# Editing a minibinder against an Aminipila VCBS repeat-containing protein

The target was a VCBS repeat-containing protein from Aminipila, possibly a single domain of it.

Target sequence: MVAAIFHAVPLDYGTQFRMKGDINGNGVTEEYELTNSVLTIREDGKLLWKSPEGYHIDSFALGDVDNDGKDNLVISLWKKGSFGDVQPFWHKGRNKDYKNHLFVYKLEGEILKSVWCSSNLDNPIVSFTIRDADGDGNMELVVKEGEYKKIDKDKYTYDPKGVVRNTVWKWKGWGFYLEDSSKA

Starting binder sequence: MILIITKKELKEYDLPPDAEWVKVYDLDGNLLAEAYFKDVLGQSYKQDPDLFDESNLDKKVKVEIK

This is the structural model for those sequences.
Amino acid sequence: MVAAIFHAVPLDYGTQFRMKGDINGNGVTEEYELTNSVLTIREDGKLLWKSPEGYHIDSFALGDVDNDGKDNLVISLWKKGSFGDVQPFWHKGRNKDYKNHLFVYKLEGEILKSVWCSSNLDNPIVSFTIRDADGDGNMELVVKEGEYKKIDKDKYTYDPKGVVRNTVWKWKGWGFYLEDSSKA
Amino acid sequence: MILIITKKELKEYDLPPDAEWVKVYDLDGNLLAEAYFKDVLGQSYKQDPDLFDESNLDKKVKVEIK
Repeated sequence: MVAAIFHAVPLDYGTQFRMKGDINGNGVTEEYELTNSVLTIREDGKLLWKSPEGYHIDSFALGDVDNDGKDNLVISLWKKGSFGDVQPFWHKGRNKDYKNHLFVYKLEGEILKSVWCSSNLDNPIVSFTIRDADGDGNMELVVKEGEYKKIDKDKYTYDPKGVVRNTVWKWKGWGFYLEDSSKA
Repeated sequence: MILIITKKELKEYDLPPDAEWVKVYDLDGNLLAEAYFKDVLGQSYKQDPDLFDESNLDKKVKVEIK
């Protein structure tokens, strides 16, 4: 079972996190580099993907979170407004809030495709991992959740004095359903 | 609650603010979209990418809401 890849110590000045993987399964290693909130994916030096302007990525993991036997790229990010490029049918208004999100991708060949892009999260992610938390052979999303602090009109950040809780989420094909929660 | 409406009407339909989930079916019973709003990470959903293609807007759907 492929385990989640955790943050590593930066290797040089300006780099926050770097990781290697072969999540498209082509036998050539991708390099994932998170520097100054920007994530890049390279394969043999070729840039495959760079996170869009307006995405402020604070962490990522590689793991089979949708349980299809292939690893995903999962990112925690801060941005203005809910969802990615595709909006669900019930989302009518323009959400201007700057809040935390979790996005799930799959690297198919050289193309990074969205699997699932969250709305503004009710609670910001302090940290997360991808592991088989309940022993059922499937991977779960394990999250340390915090609380928001509003710092300006439509702008939120993590509240360091807020309550922290641990939650476990199971992929359901349509998103993540709460399996367990406990106070930290 | 159950509605039978066109896809055009669905685009403009405001869900009840306390809805726990919504499911959208074509009239043959195929699931076209679903969303969940309780005990989920964010607003969890799955939706056919061509649900609102222009050729489909006059077609009716069955919308279940709880």

All structures and outcomes here were computed rather than measured, and real binding may differ.

## 1. Tyr36→Trp + Leu41→Val

For Tyr36→Trp + Leu41→Val, the predicted call was worse than the parent sequence, meaning the best design so far.

On the binder's third strand, Trp36 lay against target Trp174, as tyrosine had. In the following loop, Val41 kept the backbone hydrogen bond to target Phe176 and the contacts with Trp169 and Phe176, but traded Leu121 for Leu178. Neighboring loop contacts shifted too. Valine may have been too short for this hydrophobic site, though either edit could have caused the loss. Neither was kept.

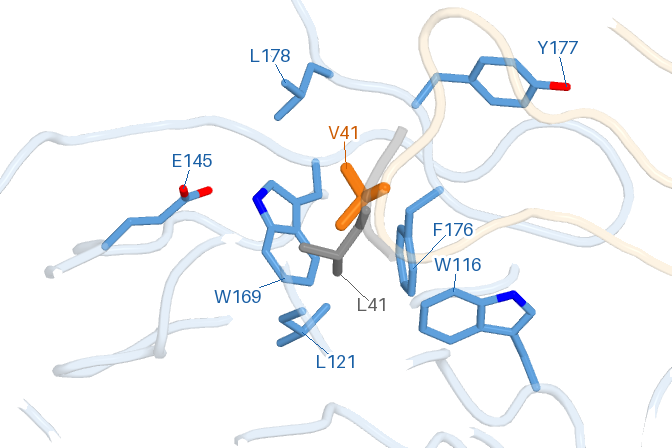
Leu41→Val near target Leu121, Trp169, Phe176 and Leu178, with the old side chain gray, the new one orange and target residues blue. Throughout, dashed lines are the polar contacts of just the one model drawn; the text follows the consensus of the predictions, so the two can differ.

## 2. Phe37→Glu + Tyr45→Phe

Predicted binding with Phe37→Glu + Tyr45→Phe worsened sharply, and the variant could not be placed reliably on the target.

In the parent, the binder's loop residue Phe37 rested against target Trp90. Tyr45, on the fourth strand, met target Phe83, Pro88 and Trp90 and formed a backbone hydrogen bond with Trp174. A carboxylate beside a tryptophan was a plausible liability, but the missing tyrosine hydroxyl could also have mattered. Both edits were dropped.

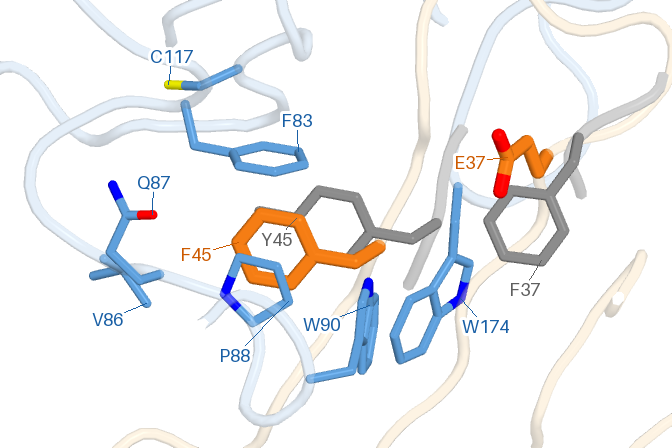
Phe37→Glu and Tyr45→Phe with target Phe83, Pro88, Trp90 and Trp174.

## 3. Tyr36→Phe + Asp39→Leu

The Tyr36→Phe + Asp39→Leu form of the binder was predicted to grip the target less tightly.

Phe36 still met target Trp174. In the binder's loop, Leu39 preserved aspartate's contact with target Tyr177 and its backbone hydrogen bond to Leu178, and added packing against Leu178. The contacts therefore did not explain the decline. The edits removed a hydroxyl and a charge, either of which might have suited a partly exposed position. The parent sequence stayed.

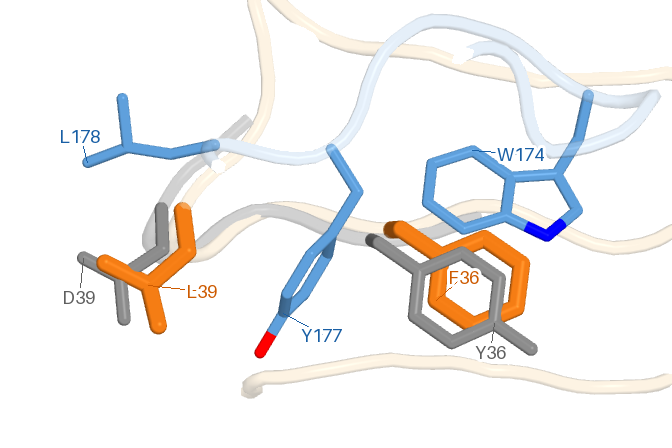
Tyr36→Phe and Asp39→Leu with target Trp174, Tyr177 and Leu178.

## 4. Val40→Leu

The predicted effect of Val40→Leu on binding was strongly unfavorable, and the edit was discarded.

Val40 sat in the binder's loop against target Trp174, whereas the leucine variant yielded no trustworthy complex. Both residues are hydrophobic, so shape was the likelier problem. Leucine reaches farther and branches one carbon later, which may have crowded the site or changed the loop's preferred conformation.

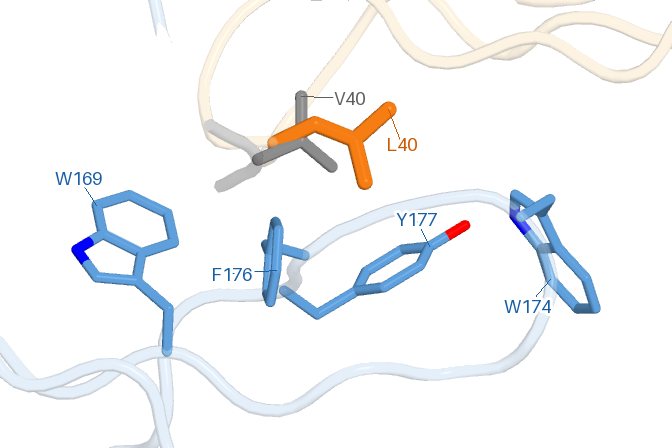
Val40→Leu with target Trp169, Trp174, Phe176 and Tyr177.

## 5. Phe37→Leu

For Phe37→Leu, the computed call was worse, so phenylalanine stayed.

Leu37 still reached target Trp90, but nearby binder Asp39 lost its contact with target Tyr177. A flat aromatic ring probably fitted the tryptophan, or supported the loop, better than a branched aliphatic chain. This reading also fitted the earlier variant containing Glu37, without proving which of its edits was responsible.

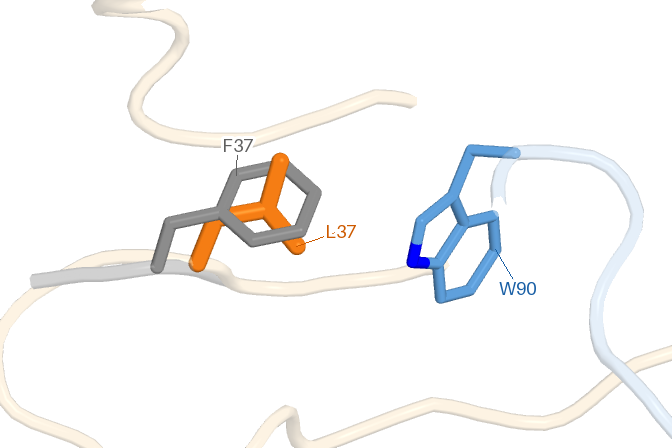
Phe37→Leu beside target Trp90.

## 6. Val40→Ser + Gln43→Asp

Modelled binding with Val40→Ser + Gln43→Asp worsened, and neither edit was carried forward.

Ser40 remained against target Trp174. Farther along the binder's loop, Gln43 had hydrogen-bonded to target Trp90 and, through a backbone interaction, to Ser119. Asp43 touched Ser119 and Phe83 but made neither bond. Its shorter reach offered a reasonable explanation, although serine's smaller surface at position 40 could have contributed.

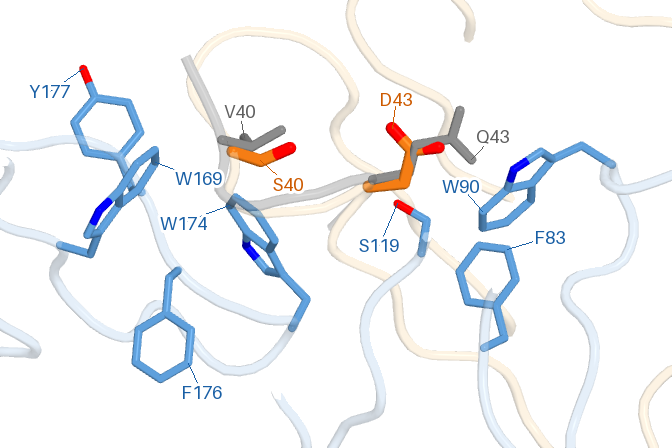
Val40→Ser and Gln43→Asp with target Phe83, Trp90, Ser119 and Trp174.

## 7. Ala33→Val

The Ala33→Val form was predicted to hold the target more tightly, and it became the parent sequence.

On the binder's third strand, alanine had already touched target Phe89. Valine kept that contact, and binder Leu15 now reached Phe89 as well. The added methyl groups probably filled space around this aromatic ring. Valine also favors strand conformations, so it may have steadied the binder itself.

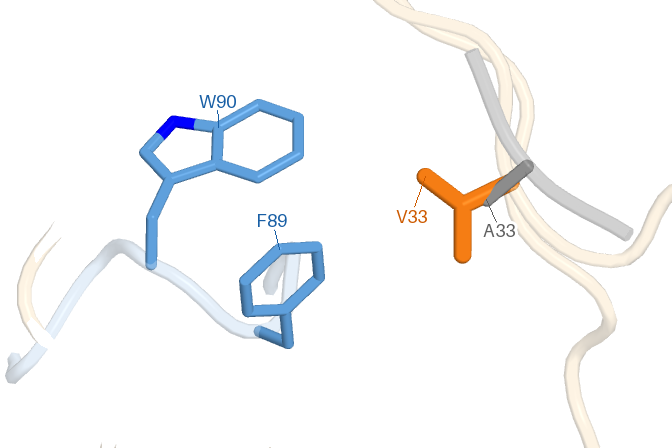
Ala33→Val with target Phe89 and Trp90.

## 8. Gly42→Arg

The expected effect of Gly42→Arg on binding was severely unfavorable, so glycine was retained.

In the binder's loop, Gly42 had only grazed target Ser119, Asn120 and Leu121. With arginine, the prediction found no dependable binding arrangement. Glycine may have allowed a backbone turn that other residues adopt poorly, or there may have been no room for a long, charged side chain. Sparse contacts did not mean that the position was free to change.

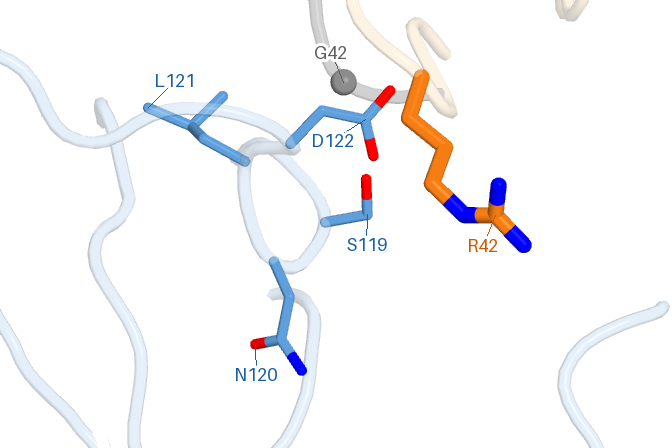
Gly42→Arg with target Ser119, Asn120, Leu121 and Asp122.

## 9. Glu12→Asp + Asp14→Glu

For Glu12→Asp + Asp14→Glu, the predicted call was better, and both edits entered the parent sequence.

Position 12, in the binder's first helix, only brushed target Lys92 before and after. In the adjoining loop, Asp14 had made marginal contact with target Lys92 and Arg94, whereas the longer Glu14 formed a salt bridge with Arg94. Acidic residues suited this basic patch, but the paired edits left it uncertain whether the bridge produced the gain.

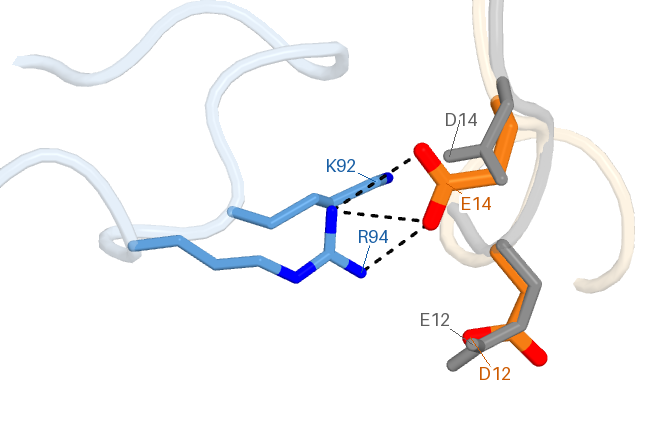
Glu12→Asp and Asp14→Glu with target Lys92 and Arg94.

## 10. Lys46→Gln

Computed binding with Lys46→Gln weakened, and lysine stayed.

On the binder's fourth strand, Lys46 lay along target Trp174. Glutamine kept that contact and added hydrogen bonds to the backbone of target Val115 and Gly173, so the contacts alone did not account for the result. Lysine's long aliphatic stem and positive charge may have suited the tryptophan ring better. New hydrogen bonds must also repay the cost of displacing water.

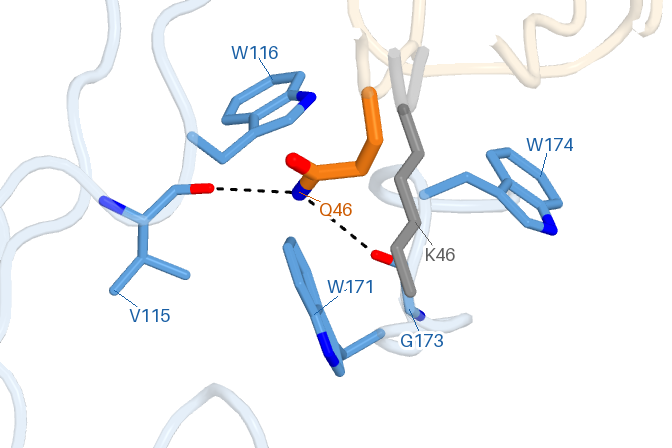
Lys46→Gln with target Val115, Gly173 and Trp174.

## 11. Phe37→Met + Tyr45→Asp

The Phe37→Met + Tyr45→Asp form was predicted to grip the target far less tightly, with no credible docked structure.

Both edits removed binder rings that had met target Trp90. In the current parent, Tyr45 also contacted target Phe83 and Pro88 and hydrogen-bonded to the backbone of Val86. A short, charged aspartate seemed poorly suited to that largely nonpolar site, while methionine lacked phenylalanine's flat face. Their effects could not be separated, and both were dropped.

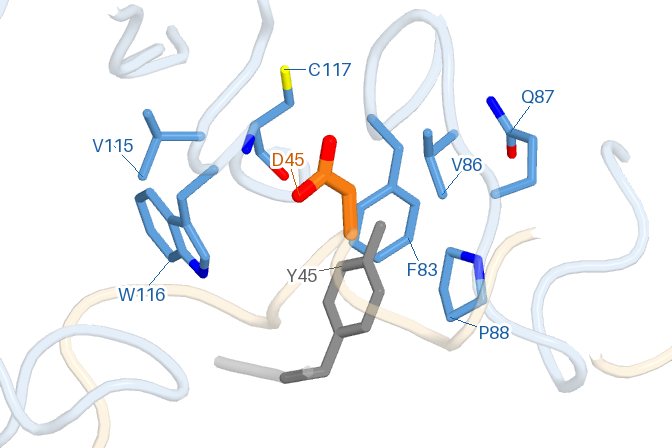
Tyr45→Asp, with the variant laid onto the earlier design's pose, near target Phe83, Val86, Gln87 and Pro88.

## 12. Asp12→Ser + Tyr45→Met

The modelled effect of Asp12→Ser + Tyr45→Met on binding was unfavorable, leaving the parent sequence unchanged.

Ser12 stayed at the fringe of target Lys92. Met45 preserved the packing with target Phe83, Pro88 and Trp90 and the backbone bond with Trp174, but lost the hydrogen bond to Val86. Elsewhere, binder Val22 gained contact with target Phe89, and binder Glu14 lost its bridge to Arg94. Removing either the tyrosine or the acidic charge could have been costly.

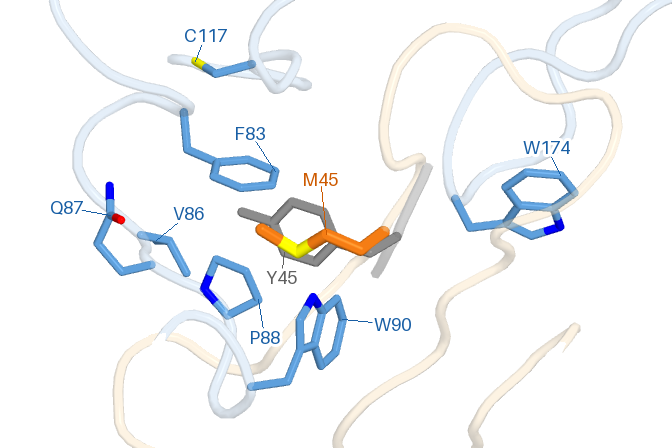
Tyr45→Met with target Phe83, Val86, Pro88, Trp90 and Trp174.

## 13. Val40→Thr

For Val40→Thr, the computed call was better, and threonine was carried forward.

Thr40 lay against target Trp174 just as valine had, so no new contact explained the gain. Threonine keeps valine's size and branching at the beta carbon while replacing a methyl group with a hydroxyl. The leucine and serine variants had both lacked that shape. Perhaps the loop needed a compact, branched residue, with some polarity welcome on its exposed side.

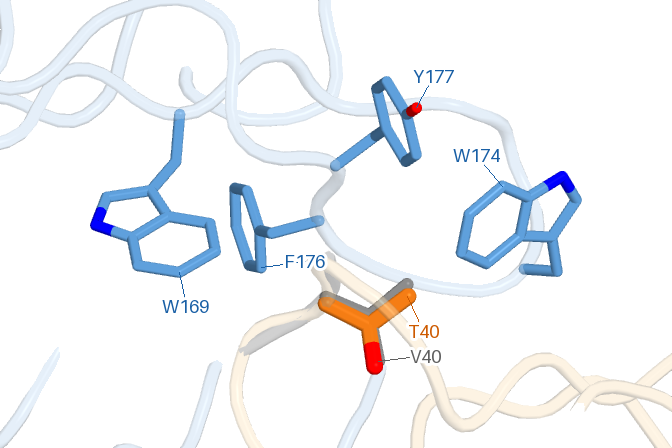
Val40→Thr with target Trp169, Trp174, Phe176 and Tyr177.

## 14. Tyr36→Arg + Asp39→Gly

Predicted binding with Tyr36→Arg + Asp39→Gly declined, and the pair was set aside.

Binder Arg36 maintained contact with target Trp174. Gly39 kept the backbone hydrogen bond with target Leu178 but, having no side chain, lost the packing against Tyr177. Glycine might also have loosened the loop. This variant alone could not distinguish those costs from the loss of the ring at position 36.

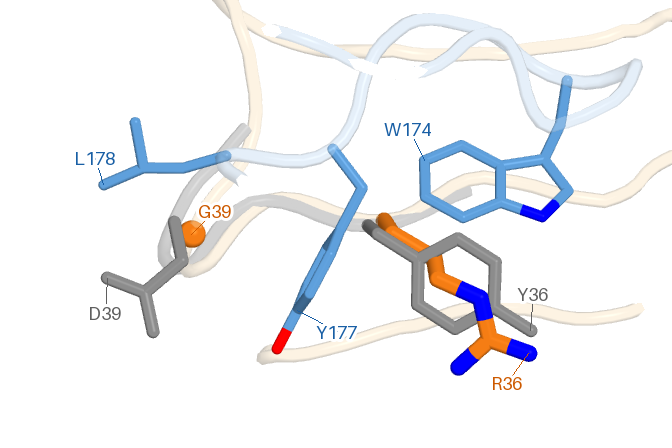
Tyr36→Arg and Asp39→Gly with target Trp174, Tyr177 and Leu178.

## 15. Tyr36→Arg

The Tyr36→Arg form was expected to hold the target less tightly, so tyrosine remained.

Here Asp39 was intact, which showed that arginine alone was enough to worsen the prediction. It still touched target Trp174, so the cause was not evident from the contacts. Tyrosine's particular combination of ring size and hydroxyl may have mattered, consistent with the poorer tryptophan and phenylalanine variants, although those had carried other edits.

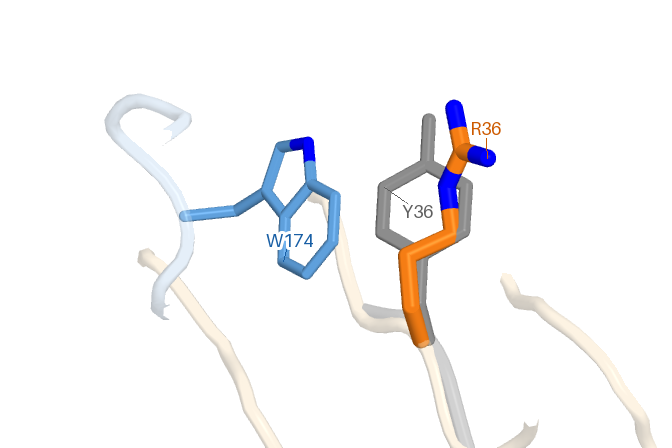
Tyr36→Arg beside target Trp174.

## 16. Leu41→Phe

The computed effect of Leu41→Phe on binding was unfavorable, and leucine was kept.

In the parent, binder Leu41 nestled among target Trp116, Leu121, Trp169 and Phe176. Phenylalanine retained these contacts and the backbone bond with Phe176, and also reached target Leu102, Ile125, Leu141 and Val143. The wider contact may have reflected crowding rather than a better fit. Taken with the earlier valine variant, this suggested a pocket suited to leucine's intermediate size.

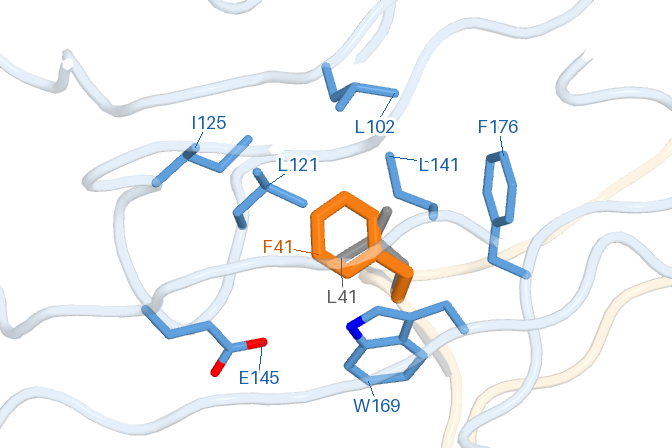
Leu41→Phe with target Leu102, Leu121, Ile125, Leu141, Trp169 and Phe176.

## 17. Glu14→Asp

For Glu14→Asp, the predicted call was little or no difference, and the parent sequence kept glutamate.

The shorter Asp14 lost the salt bridge to target Arg94 and only skimmed Lys92. The bridge therefore appeared dispensable, as exposed ion pairs often are. The gain in variant 9 may have owed more to binder Asp12, though that edit was never tested alone.

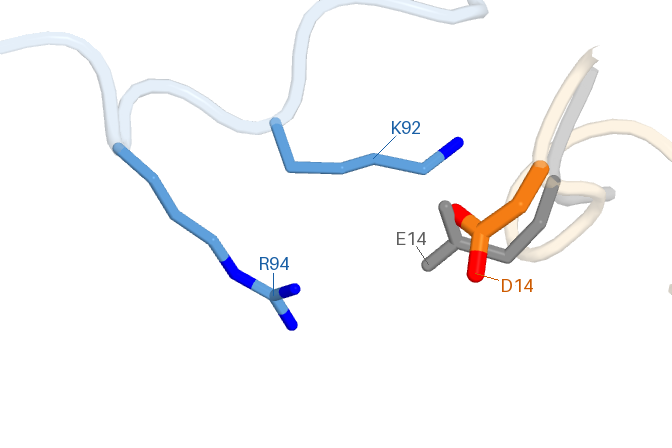
Glu14→Asp with target Lys92 and Arg94.

## What the target wants from a binder

The best design came from variant 13 and combined Glu12→Asp + Asp14→Glu + Ala33→Val + Val40→Thr. It was predicted to bind far better than the starting design, with a confidently modelled interface.

Final binder sequence: MILIITKKELKDYELPPDAEWVKVYDLDGNLLVEAYFKDTLGQSYKQDPDLFDESNLDKKVKVEIK

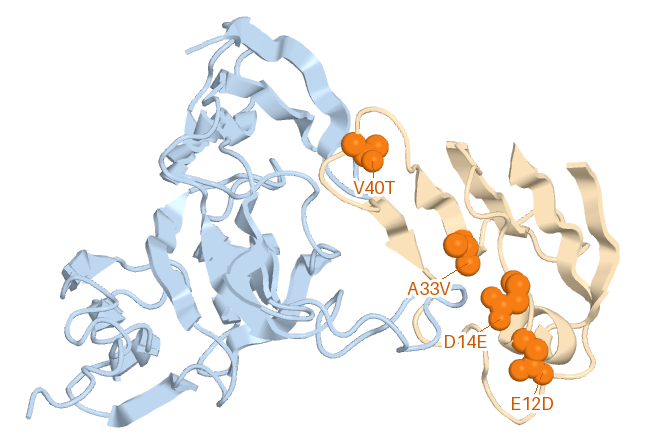
The whole final complex, with the target pale blue, the binder pale orange and side chains that differ from the start as orange spheres.

The predictions favored close nonpolar packing around target Phe89 and Trp90. Binder Leu10, Val24, Val33 and Phe52 surrounded Phe89, with valine preferred to alanine at position 33. Trp90 was met by binder Leu15, Val22, Ala35, Phe37, Gln43 and Tyr45. Phenylalanine was preferred to leucine at 37. Keeping the hydrogen-bonding Gln43 and Tyr45 looked prudent, although neither was changed alone.

Around target Trp174, the predictions favored binder Tyr36, a small beta-branched residue at 40, ideally threonine, and Lys46. Binder Leu41 suited the neighboring hydrophobic pocket, with glycine beside it at 42. The backbones of binder Asp39, Leu41 and Tyr45 paired with target Leu178, Phe176 and Trp174, respectively. Near target Lys92 and Arg94, the favored designs carried Asp12 and either acidic residue at 14.

The predictions argued against extra bulk at binder positions 40 to 42, against replacing the aromatic residues at 36, 37 and 45, and against assuming that an added contact or hydrogen bond means a better fit.